The site on this DUF2493 domain-containing protein from Methylobacterium poses a problem of mixed chemistry. Nonpolar side chains and exposed backbone on its strands and loops lie beside charged helical residues, so a binder must cover a greasy surface without leaving polar groups buried and unpaired. All structures and binding effects described here come from computation and have yet to be confirmed by experiment.

Target sequence: MIIAVTGGRTFSERRLAFRSLDEVDVVLGGICGLVEGGASGLDTFAREWAVERGVPFETMPADWRRWGKAMAGRARNQDMLRRWRPFALVAFEGNEGTADMVERAGLARIPVIHATANGLVMPASLQ

Starting minibinder: MREQRLDLGKGKIVRIRPVDDDTVEVELRKPDGSRLIARYDLRTGIVEVPVPSSGRIVRVRSRPLDRSDASRMQVLFAVWPAFRAAIAA

Folding the sequences together gives this model.
């Protein structure tokens, strides 16, 4: 399954990110590709997870030159979902950018798995 | 598409080589020197990987790709499930 990830630029719980992605890998029957936005925090941990587990990944940074700071994150989020059409979005704790990505996934009918300190919250569409 | 090479780290090297207009071959070389070779039909999404230890062929249906717009990472993501299955076999 291809997954996209989203979470805060200040997300600091590396062990939680790794445990959550390991659990997603089991639950989905195998992650074949991970897409992340190249930011600090969660994006960095997701990329490190992919390298450590030998899972292919793609980094899609925001295009500040094209969109400016205010819009670049939103445009990248839309492009990420459109280009990769992930099977699920794995959402960690974050800010307005994370909330934007979750909303876009909902509009695109892409299931959202919430990764919390207490485990994965699976959407009804994946149950 | 031209032949392309990807270094996945940890001694894993991938080579992606077009075979014809609708077919690419993807070689995964593992750190121990062993190899897996996927044949991916971009039009149908079918991926086949021979398993050296058993002679069986792992077959997976992945997402079809537009040949004119396919990137090396899209190809790698599409064949990766068949590689995982072949390794587990």
């Amino acid at each position: 399954m291809i997954i996209a990830v989203t979470g805060g630029r200040t997300f600091s719980e590396r062990r939680l990110a790794f445990r959550s992605l390991d659990e997603v890998d089991v639950v989905l029957g195998g992650i074949c590709g991970l897409v992340e936005g190249g930011a600090s925090g969660l994006d960095t941990f997701a990329r490190e997870w992919a390298v450590e587990r030998g899972v292919p990944f793609e980094t899609m940074p925001a295009d500040w030159r094209r969109w400016g700071k205010a819009m670049a994150g939103r445009a990248r989020n839309q492009d990420m979902l459109r280009r990769w059409r992930p099977f699920a979005l794995v959402a960690f704790e974050g800010n307005e950018g994370t909330a934007d990505m979750v909303e876009r996934a909902g509009l695109a009918r892409i299931p959202v798995i919430h990764a919390t300190a207490n485990g994965l919250v699976m959407p009804a569409s994946l149950q | 598409m031209r032949e392309q090479r990807l270094d996945l780290g940890k001694g894993k090297i991938v080579r992606i080589r077009p075979v014809d207009d609708d077919t690419v071959e993807v070689e995964l070389r593992k750190p121990d020197g062993s190899r897996l070779i996927a044949r991916y039909d971009l039009r149908t999404g079918i991926v086949e990987v021979p398993v050296p230890s058993s002679g069986r062929i792992v077959r997976v249906r992945s997402r079809p790709l537009d040949r004119s717009d396919a990137s090396r990472m899209q190809v790698l993501f599409a064949v990766w499930p068949a590689f995982r299955a072949a390794i587990a076999a």

The binder's helix lays Phe77 against target Ile2, Gly33, Pro56, Phe57 and Trp84, with Met73, Gln74, Leu76, Trp80 and Pro81 around it. Binder Lys10 and Arg84 form salt bridges with target Glu52 and Asp25, respectively. Mutations are always in the binder, and each design is built on and compared with the best design so far.

The first design combines Lys12Arg and Lys30Arg. Lys12, on a strand, grazes target Gly54, while Lys30 has no stable contact. Predicted affinity is higher, and both mutations are kept. Arg12 lies against Gly54 and hydrogen bonds to the target's Val51 backbone, although binder Arg63 loses its hydrogen bonds to the backbone of target Trp84 and Arg85. Arg30 makes no lasting contact, so Arg12 is the likelier contributor.

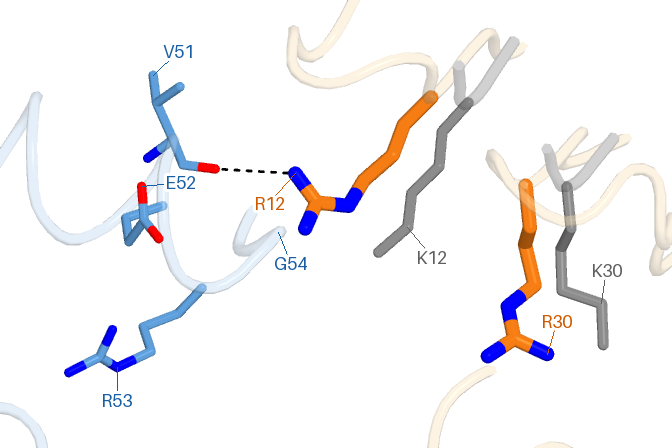
Lys12Arg and Lys30Arg, shown with target Val51 to Gly54; in close-ups, old side chains are gray, new ones orange and target residues blue. Dashes in these pictures mark polar contacts in a single prediction; the description keeps to bonds found in a majority of the models.

Lys10Phe replaces the loop residue paired with target Glu52, and Leu76Asn a helix residue resting on target Pro56. The design is predicted to bind far more weakly. No reliable bound model emerges, but losing a salt bridge and putting an amide against a proline ring are both plausible costs.

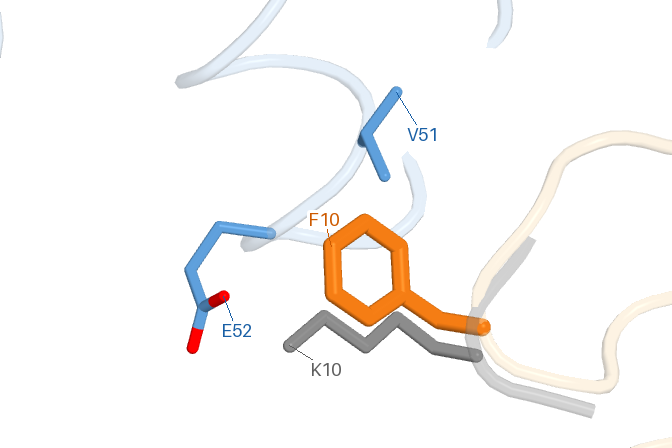
Lys10Phe, overlaid on the earlier pose, with target Val51 and Glu52.

Arg12Met, Phe77Gly and Arg84Tyr alter the hydrogen bond to target Val51, the central ring, and an arginine that binds target Asp25, Gly30 and the Ile31 backbone. The calculation strongly disfavors them and finds no convincing placement. Glycine probably leaves a hole and loosens the helix, while tyrosine cannot supply arginine's charge.

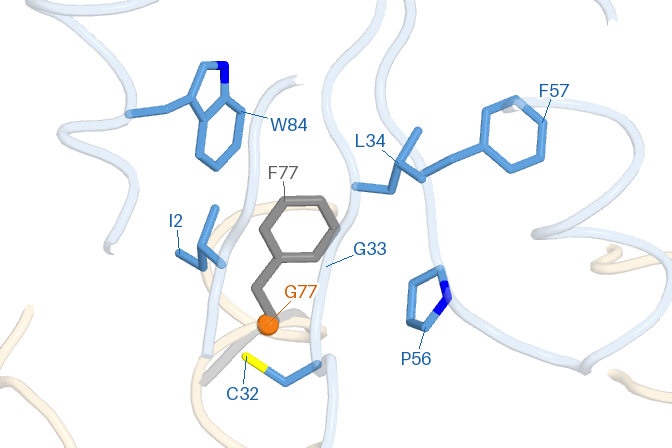
Phe77Gly, overlaid on the earlier pose, with target Ile2, Gly33, Pro56, Phe57 and Trp84.

Leu8Ile changes a strand residue that brushes target Val51, while Leu76Met and Pro81Asp change residues touching target Pro56 and Cys32. Predicted affinity is much lower, and the binding mode is uncertain. A carboxylate against the largely nonpolar cysteine is the most obvious suspect.

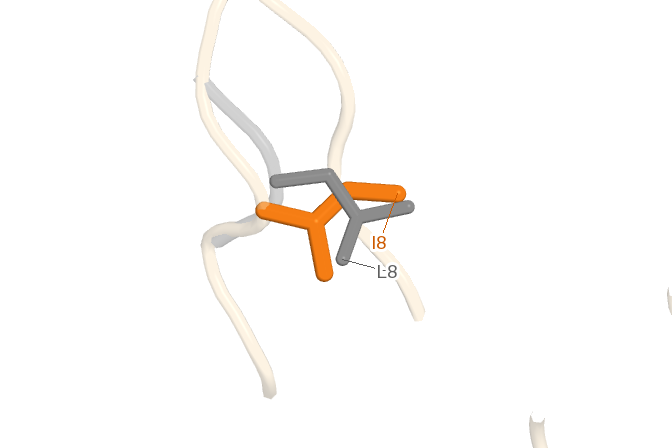
Leu8Ile, overlaid on the earlier pose, with no target residue close enough to draw.

Met73Asn replaces a contact with target Trp84, alongside Phe77Tyr at the center and Arg84Tyr opposite target Asp25. Together they are predicted to be very harmful, leaving no dependable pose. Two nonpolar contacts turn more polar and a salt bridge is removed, so the tyrosine hydroxyl at 77 cannot be blamed alone.

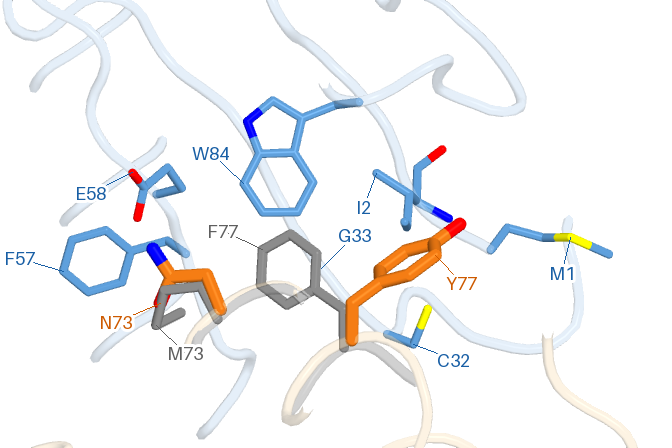
Phe77Tyr and Met73Asn, overlaid on the earlier pose, with target Ile2, Phe57, Glu58 and Trp84.

Arg12Tyr, Ser71Phe and Phe77Trp place large rings at the contact with target Val51, at a loop position just reaching target Trp84, and at the center. This is predicted to diminish binding sharply. The model is too uncertain to assign contacts, though tryptophan may overfill the space that phenylalanine occupies.

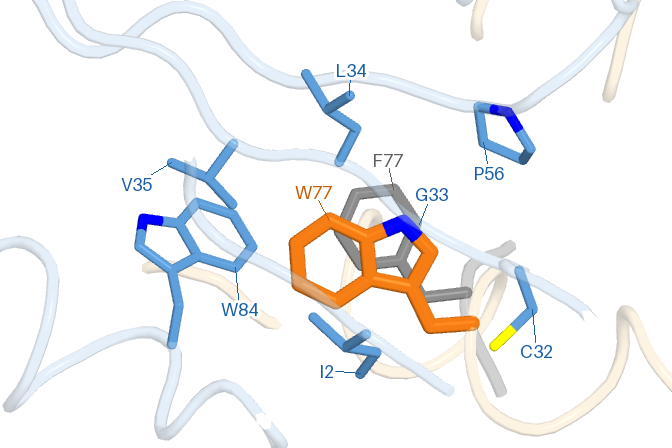
Phe77Trp with target Ile2, Gly33, Val35, Pro56 and Trp84.

Arg63Asn shortens a loop residue that now only skims target Trp84 and Arg85, and Met73Phe changes a side chain lying on Trp84. The pair is heavily disfavored by the calculation, with no credible complex. Since Arg63 contributes little contact, a rigid ring fitting worse than flexible methionine is a reasonable guess.

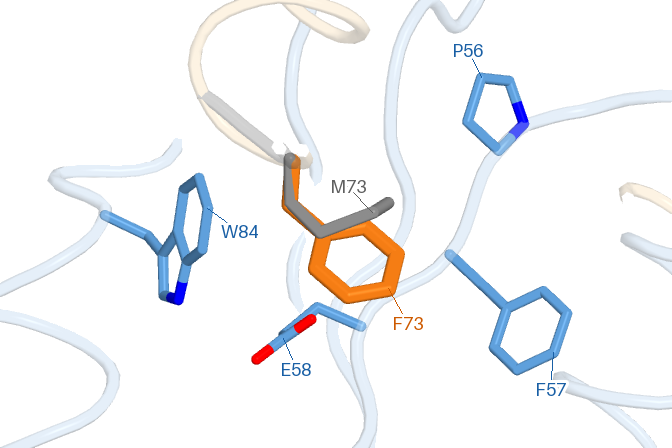
Met73Phe, overlaid on the earlier pose, with target Pro56, Phe57, Glu58 and Trp84.

Ser71Thr adds a methyl group at the fringe of target Trp84, while Phe77Gly removes the central ring. Predicted binding is far weaker, and the binder has no well-defined position. With so modest a partner mutation, the missing ring is the probable cause.

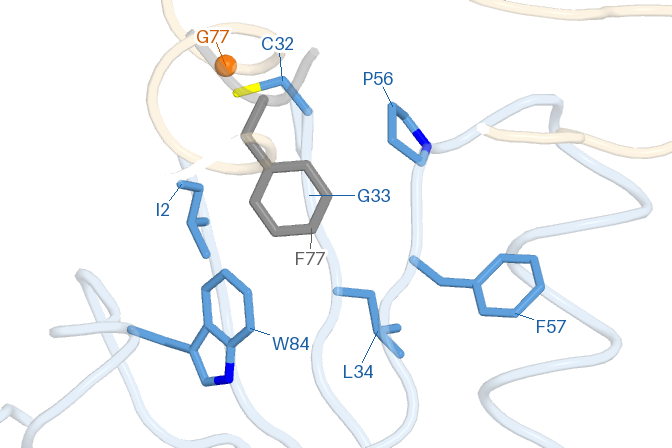
Phe77Gly with target Ile2, Gly33, Pro56, Phe57 and Trp84.

Lys10Arg keeps a positive charge opposite target Glu52, and Phe77Asp puts a negative one in the central position. Predicted affinity drops steeply, with no trustworthy pose. Burying aspartate among nonpolar groups would strip away its water without supplying a partner.

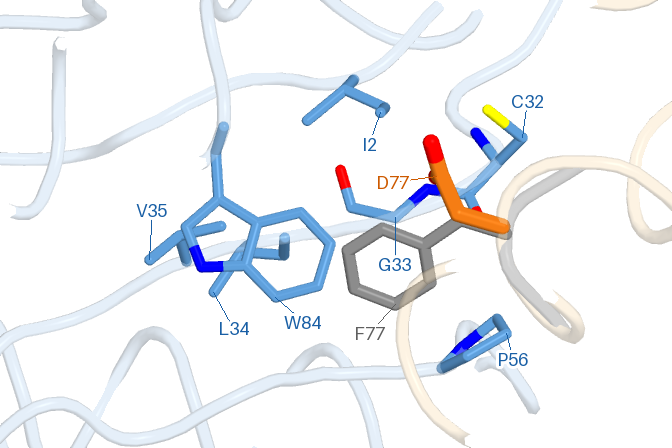
Phe77Asp, overlaid on the earlier pose, with target Ile2, Gly33, Val35, Pro56 and Trp84.

Ser71Thr, at the edge of target Trp84, is next paired with Leu76Val, on target Pro56. This design is predicted to bind more tightly and becomes the best design so far. Both residues keep their old contacts, while binder Met73 gains target Pro56 and Glu58, and binder Arg84 gains target Cys32. The smaller valine may let the helix settle closer, though its effect is not isolated.

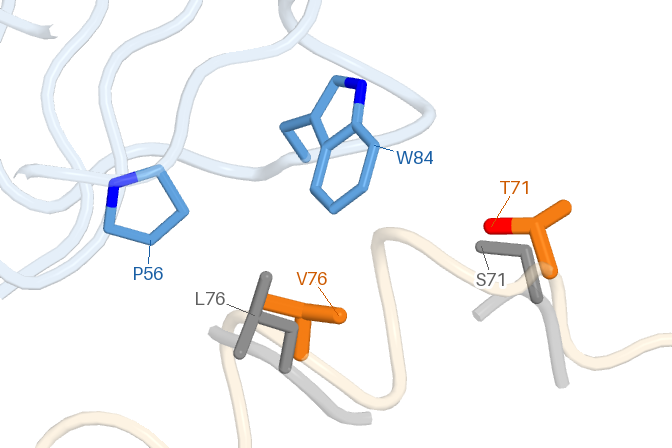
Leu76Val and Ser71Thr with target Pro56 and Trp84.

Gly9Asp adds a side chain where the binder lightly touches target Val51, and Pro81Ile replaces the ring on target Cys32. The calculation strongly disfavors the pair and gives no reliable arrangement. Glycine and proline both have unusual backbone preferences, so either mutation could disturb the binder's shape.

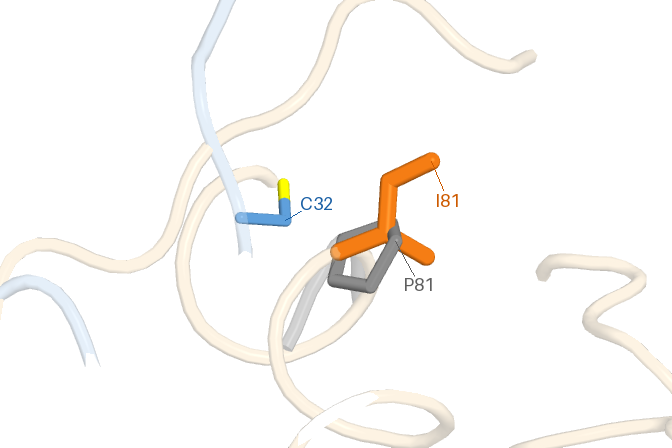
Pro81Ile, overlaid on the earlier pose, with target Cys32.

Met73Asn and Val76Tyr change two residues that share target Pro56, with Met73 also reaching target Glu58. They are predicted to diminish binding greatly, and no clear pose remains. Asparagine probably covers too little surface, while tyrosine may crowd the proline.

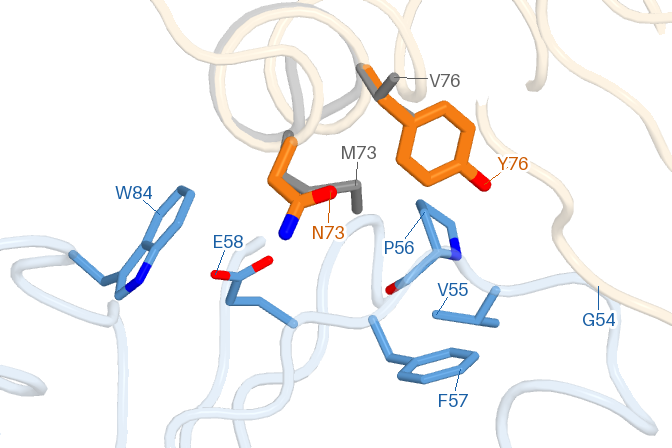
Met73Asn and Val76Tyr, overlaid on the earlier pose, with target Pro56, Phe57, Glu58 and Trp84.

Phe77Met swaps the central ring for a flexible chain, and Arg84Thr replaces the residue spanning target Asp25, Gly30, Ile31 and Cys32. Predicted affinity is far lower. Met77 touches the same residues as phenylalanine, but Thr84 loses steady contact. The binder shifts, parting Arg12 from the target's Val51 backbone and Met73 from target Glu58. The arginine seems to anchor this end, although methionine may also fit less firmly.

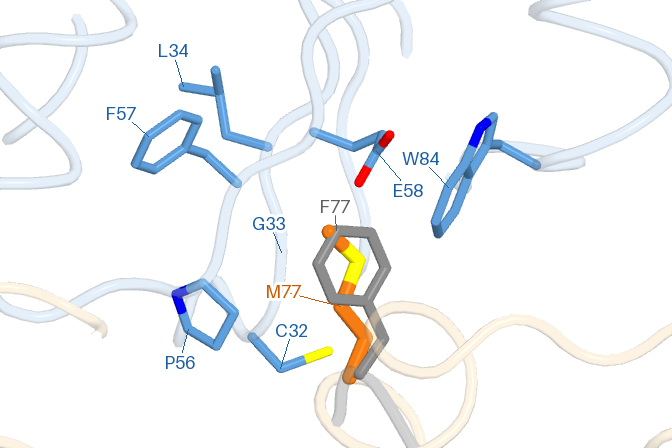
Phe77Met with target Gly33, Pro56, Phe57 and Trp84.

Leu8Phe, Asp66Pro and Thr71Asp come together. Leu8 only grazes target Val51 and Pro56, Asp66 has no stable contact, and Thr71 brushes target Trp84. The combination is predicted to boost binding and is carried forward. Phe8 rests on target Pro56 and Phe57, and Asp71 forms a salt bridge with target Arg83, although binder Met73 leaves Pro56. Both new interactions plausibly help, and Pro66, still without steady contact, might stiffen its loop.

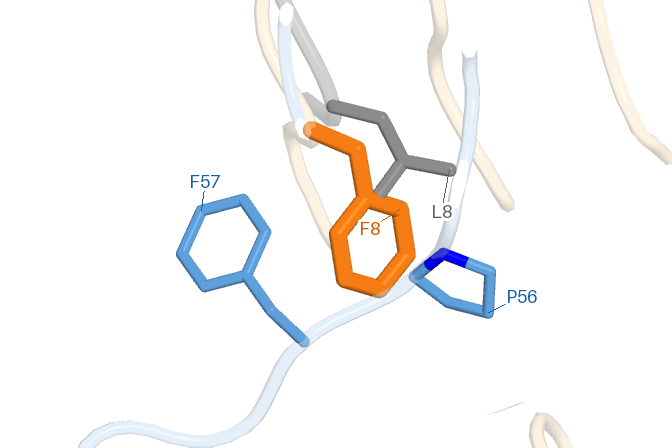
Leu8Phe with target Pro56 and Phe57.

Lys10Arg and Arg12Met alter the residues holding target Val51, Glu52 and Gly54. The pair is predicted to be harmless but brings no clear gain, so it is not kept. Arg10 preserves the salt bridge and adds packing against Glu52, while Met12 stays on Gly54 without the hydrogen bond to Val51. That bond appears dispensable, unless Arg10 compensates for it.

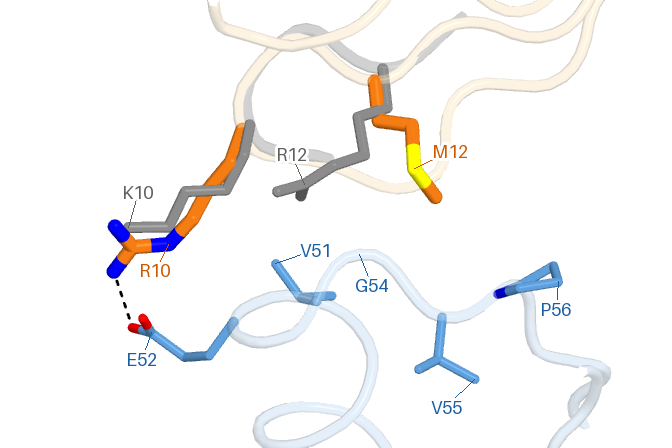
Arg12Met and Lys10Arg with target Val51, Glu52 and Gly54.

Pro81His and Arg84Ser change both residues on target Cys32, including the partner of target Asp25. This design is predicted to bind much more weakly. His81 scarcely reaches Cys32 and Ser84 holds no contact, again suggesting that a short neutral side chain cannot do the arginine's work.

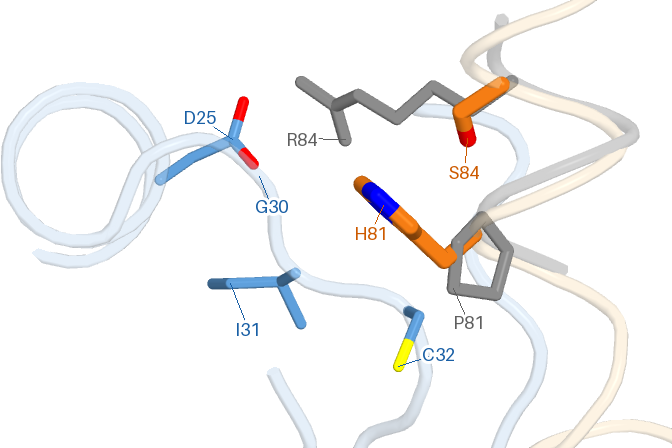
Arg84Ser and Pro81His with target Asp25, Gly30, Ile31 and Cys32.

Ile57Leu changes a strand residue with no steady target contact, and Gln74Glu one that lies against target Trp84. Predicted affinity is about the same, and neither is adopted. Leu57 gains no contact, while Glu74 still rests on Trp84, suggesting that the carbon chain matters more here than its tip.

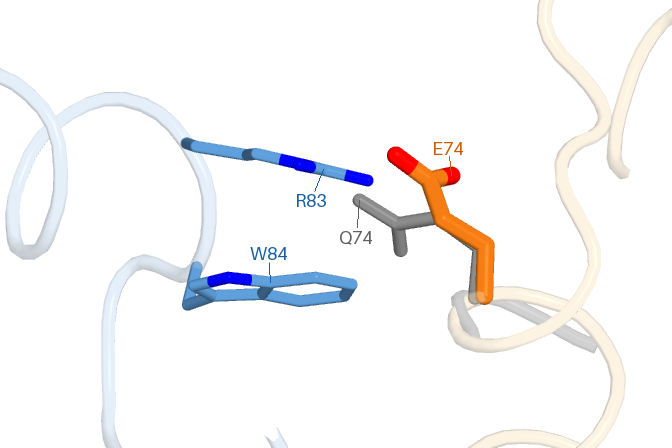
Gln74Glu with target Arg83 and Trp84.

Asp71Ser, Gln74Phe and Trp80Tyr replace the partner of target Arg83, a contact with target Trp84, and a ring on target Cys32 and Pro56. The design is disfavored by the calculation. Phe74 touches both Arg83 and Trp84, and Tyr80 keeps the old contacts while hydrogen bonding to the target's Gly54 backbone, but Ser71 loses contact. The lost salt bridge, or the smaller ring at 80, may outweigh these gains.

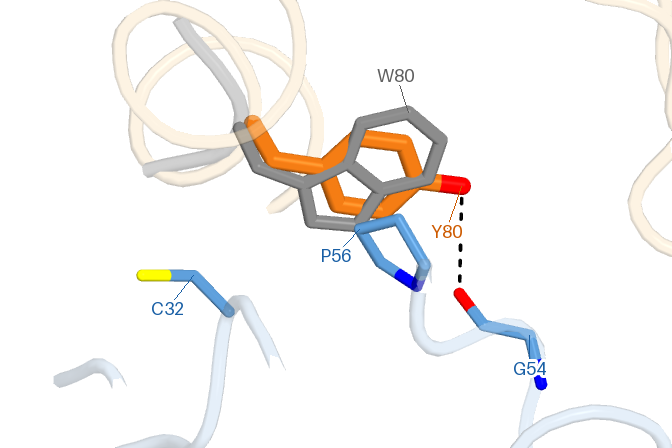
Trp80Tyr with target Cys32, Gly54 and Pro56.

Arg12Asn, Phe77Asp and Arg84Ser replace the contact with target Val51, the central ring, which now also reaches target Val35, and the salt bridge to target Asp25. They are predicted to be severely harmful, with no believable complex. A buried charge and a lost anchor are the likely reasons.

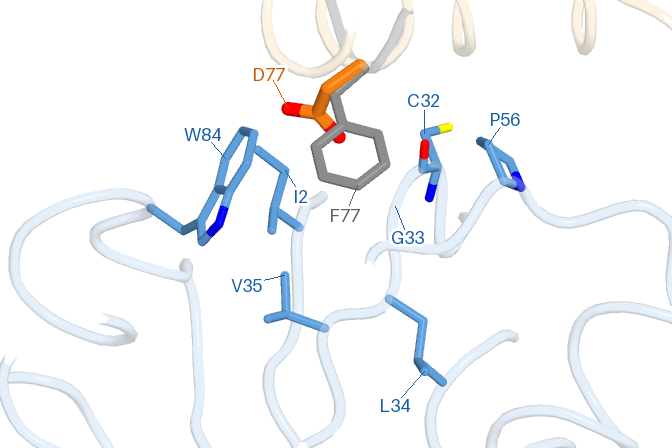
Phe77Asp, overlaid on the earlier pose, with target Ile2, Gly33, Val35, Pro56 and Trp84.

The best design overall carries Leu8Phe, Lys12Arg, Lys30Arg, Asp66Pro, Ser71Asp and Leu76Val. Its predicted affinity is far higher than that of the start, and its interface is modelled with confidence.

Final sequence: MREQRLDFGKGRIVRIRPVDDDTVEVELRRPDGSRLIARYDLRTGIVEVPVPSSGRIVRVRSRPLPRSDADRMQVVFAVWPAFRAAIAA

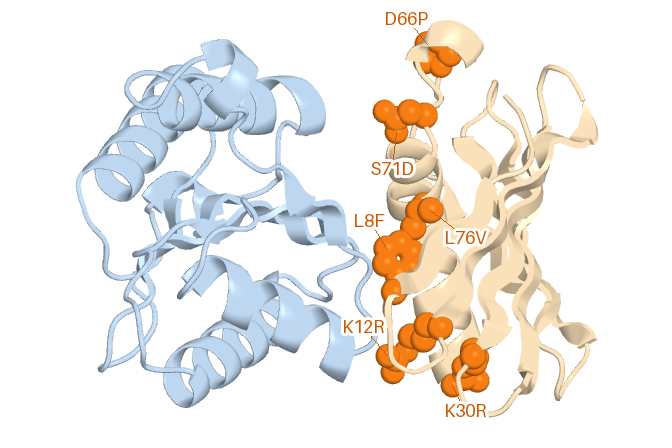
The final complex, with the target pale blue, the binder pale orange and side chains that differ from the start as orange spheres.

The predictions favor a nonpolar core bordered by complementary charges, though every mutation was tried in combination. At the center, they favor binder Phe77 against target Ile2, Gly33, Val35, Pro56, Phe57 and Trp84. Around it belong Phe8, a compact Val76 and Trp80 on target Pro56, flexible Met73 on target Glu58 and Trp84, and Pro81 on target Cys32. At the edges, they favor binder Arg84 for target Asp25 and the Ile31 backbone, lysine or arginine at 10 for target Glu52, and aspartate at 71 for target Arg83. Binder positions 12 and 74 appear more forgiving, accepting methionine and glutamate respectively. The changes to avoid are a cavity, a charge or extra bulk at 77, polar or bulky replacements at 73 and 76, and the loss of Pro81 or Arg84.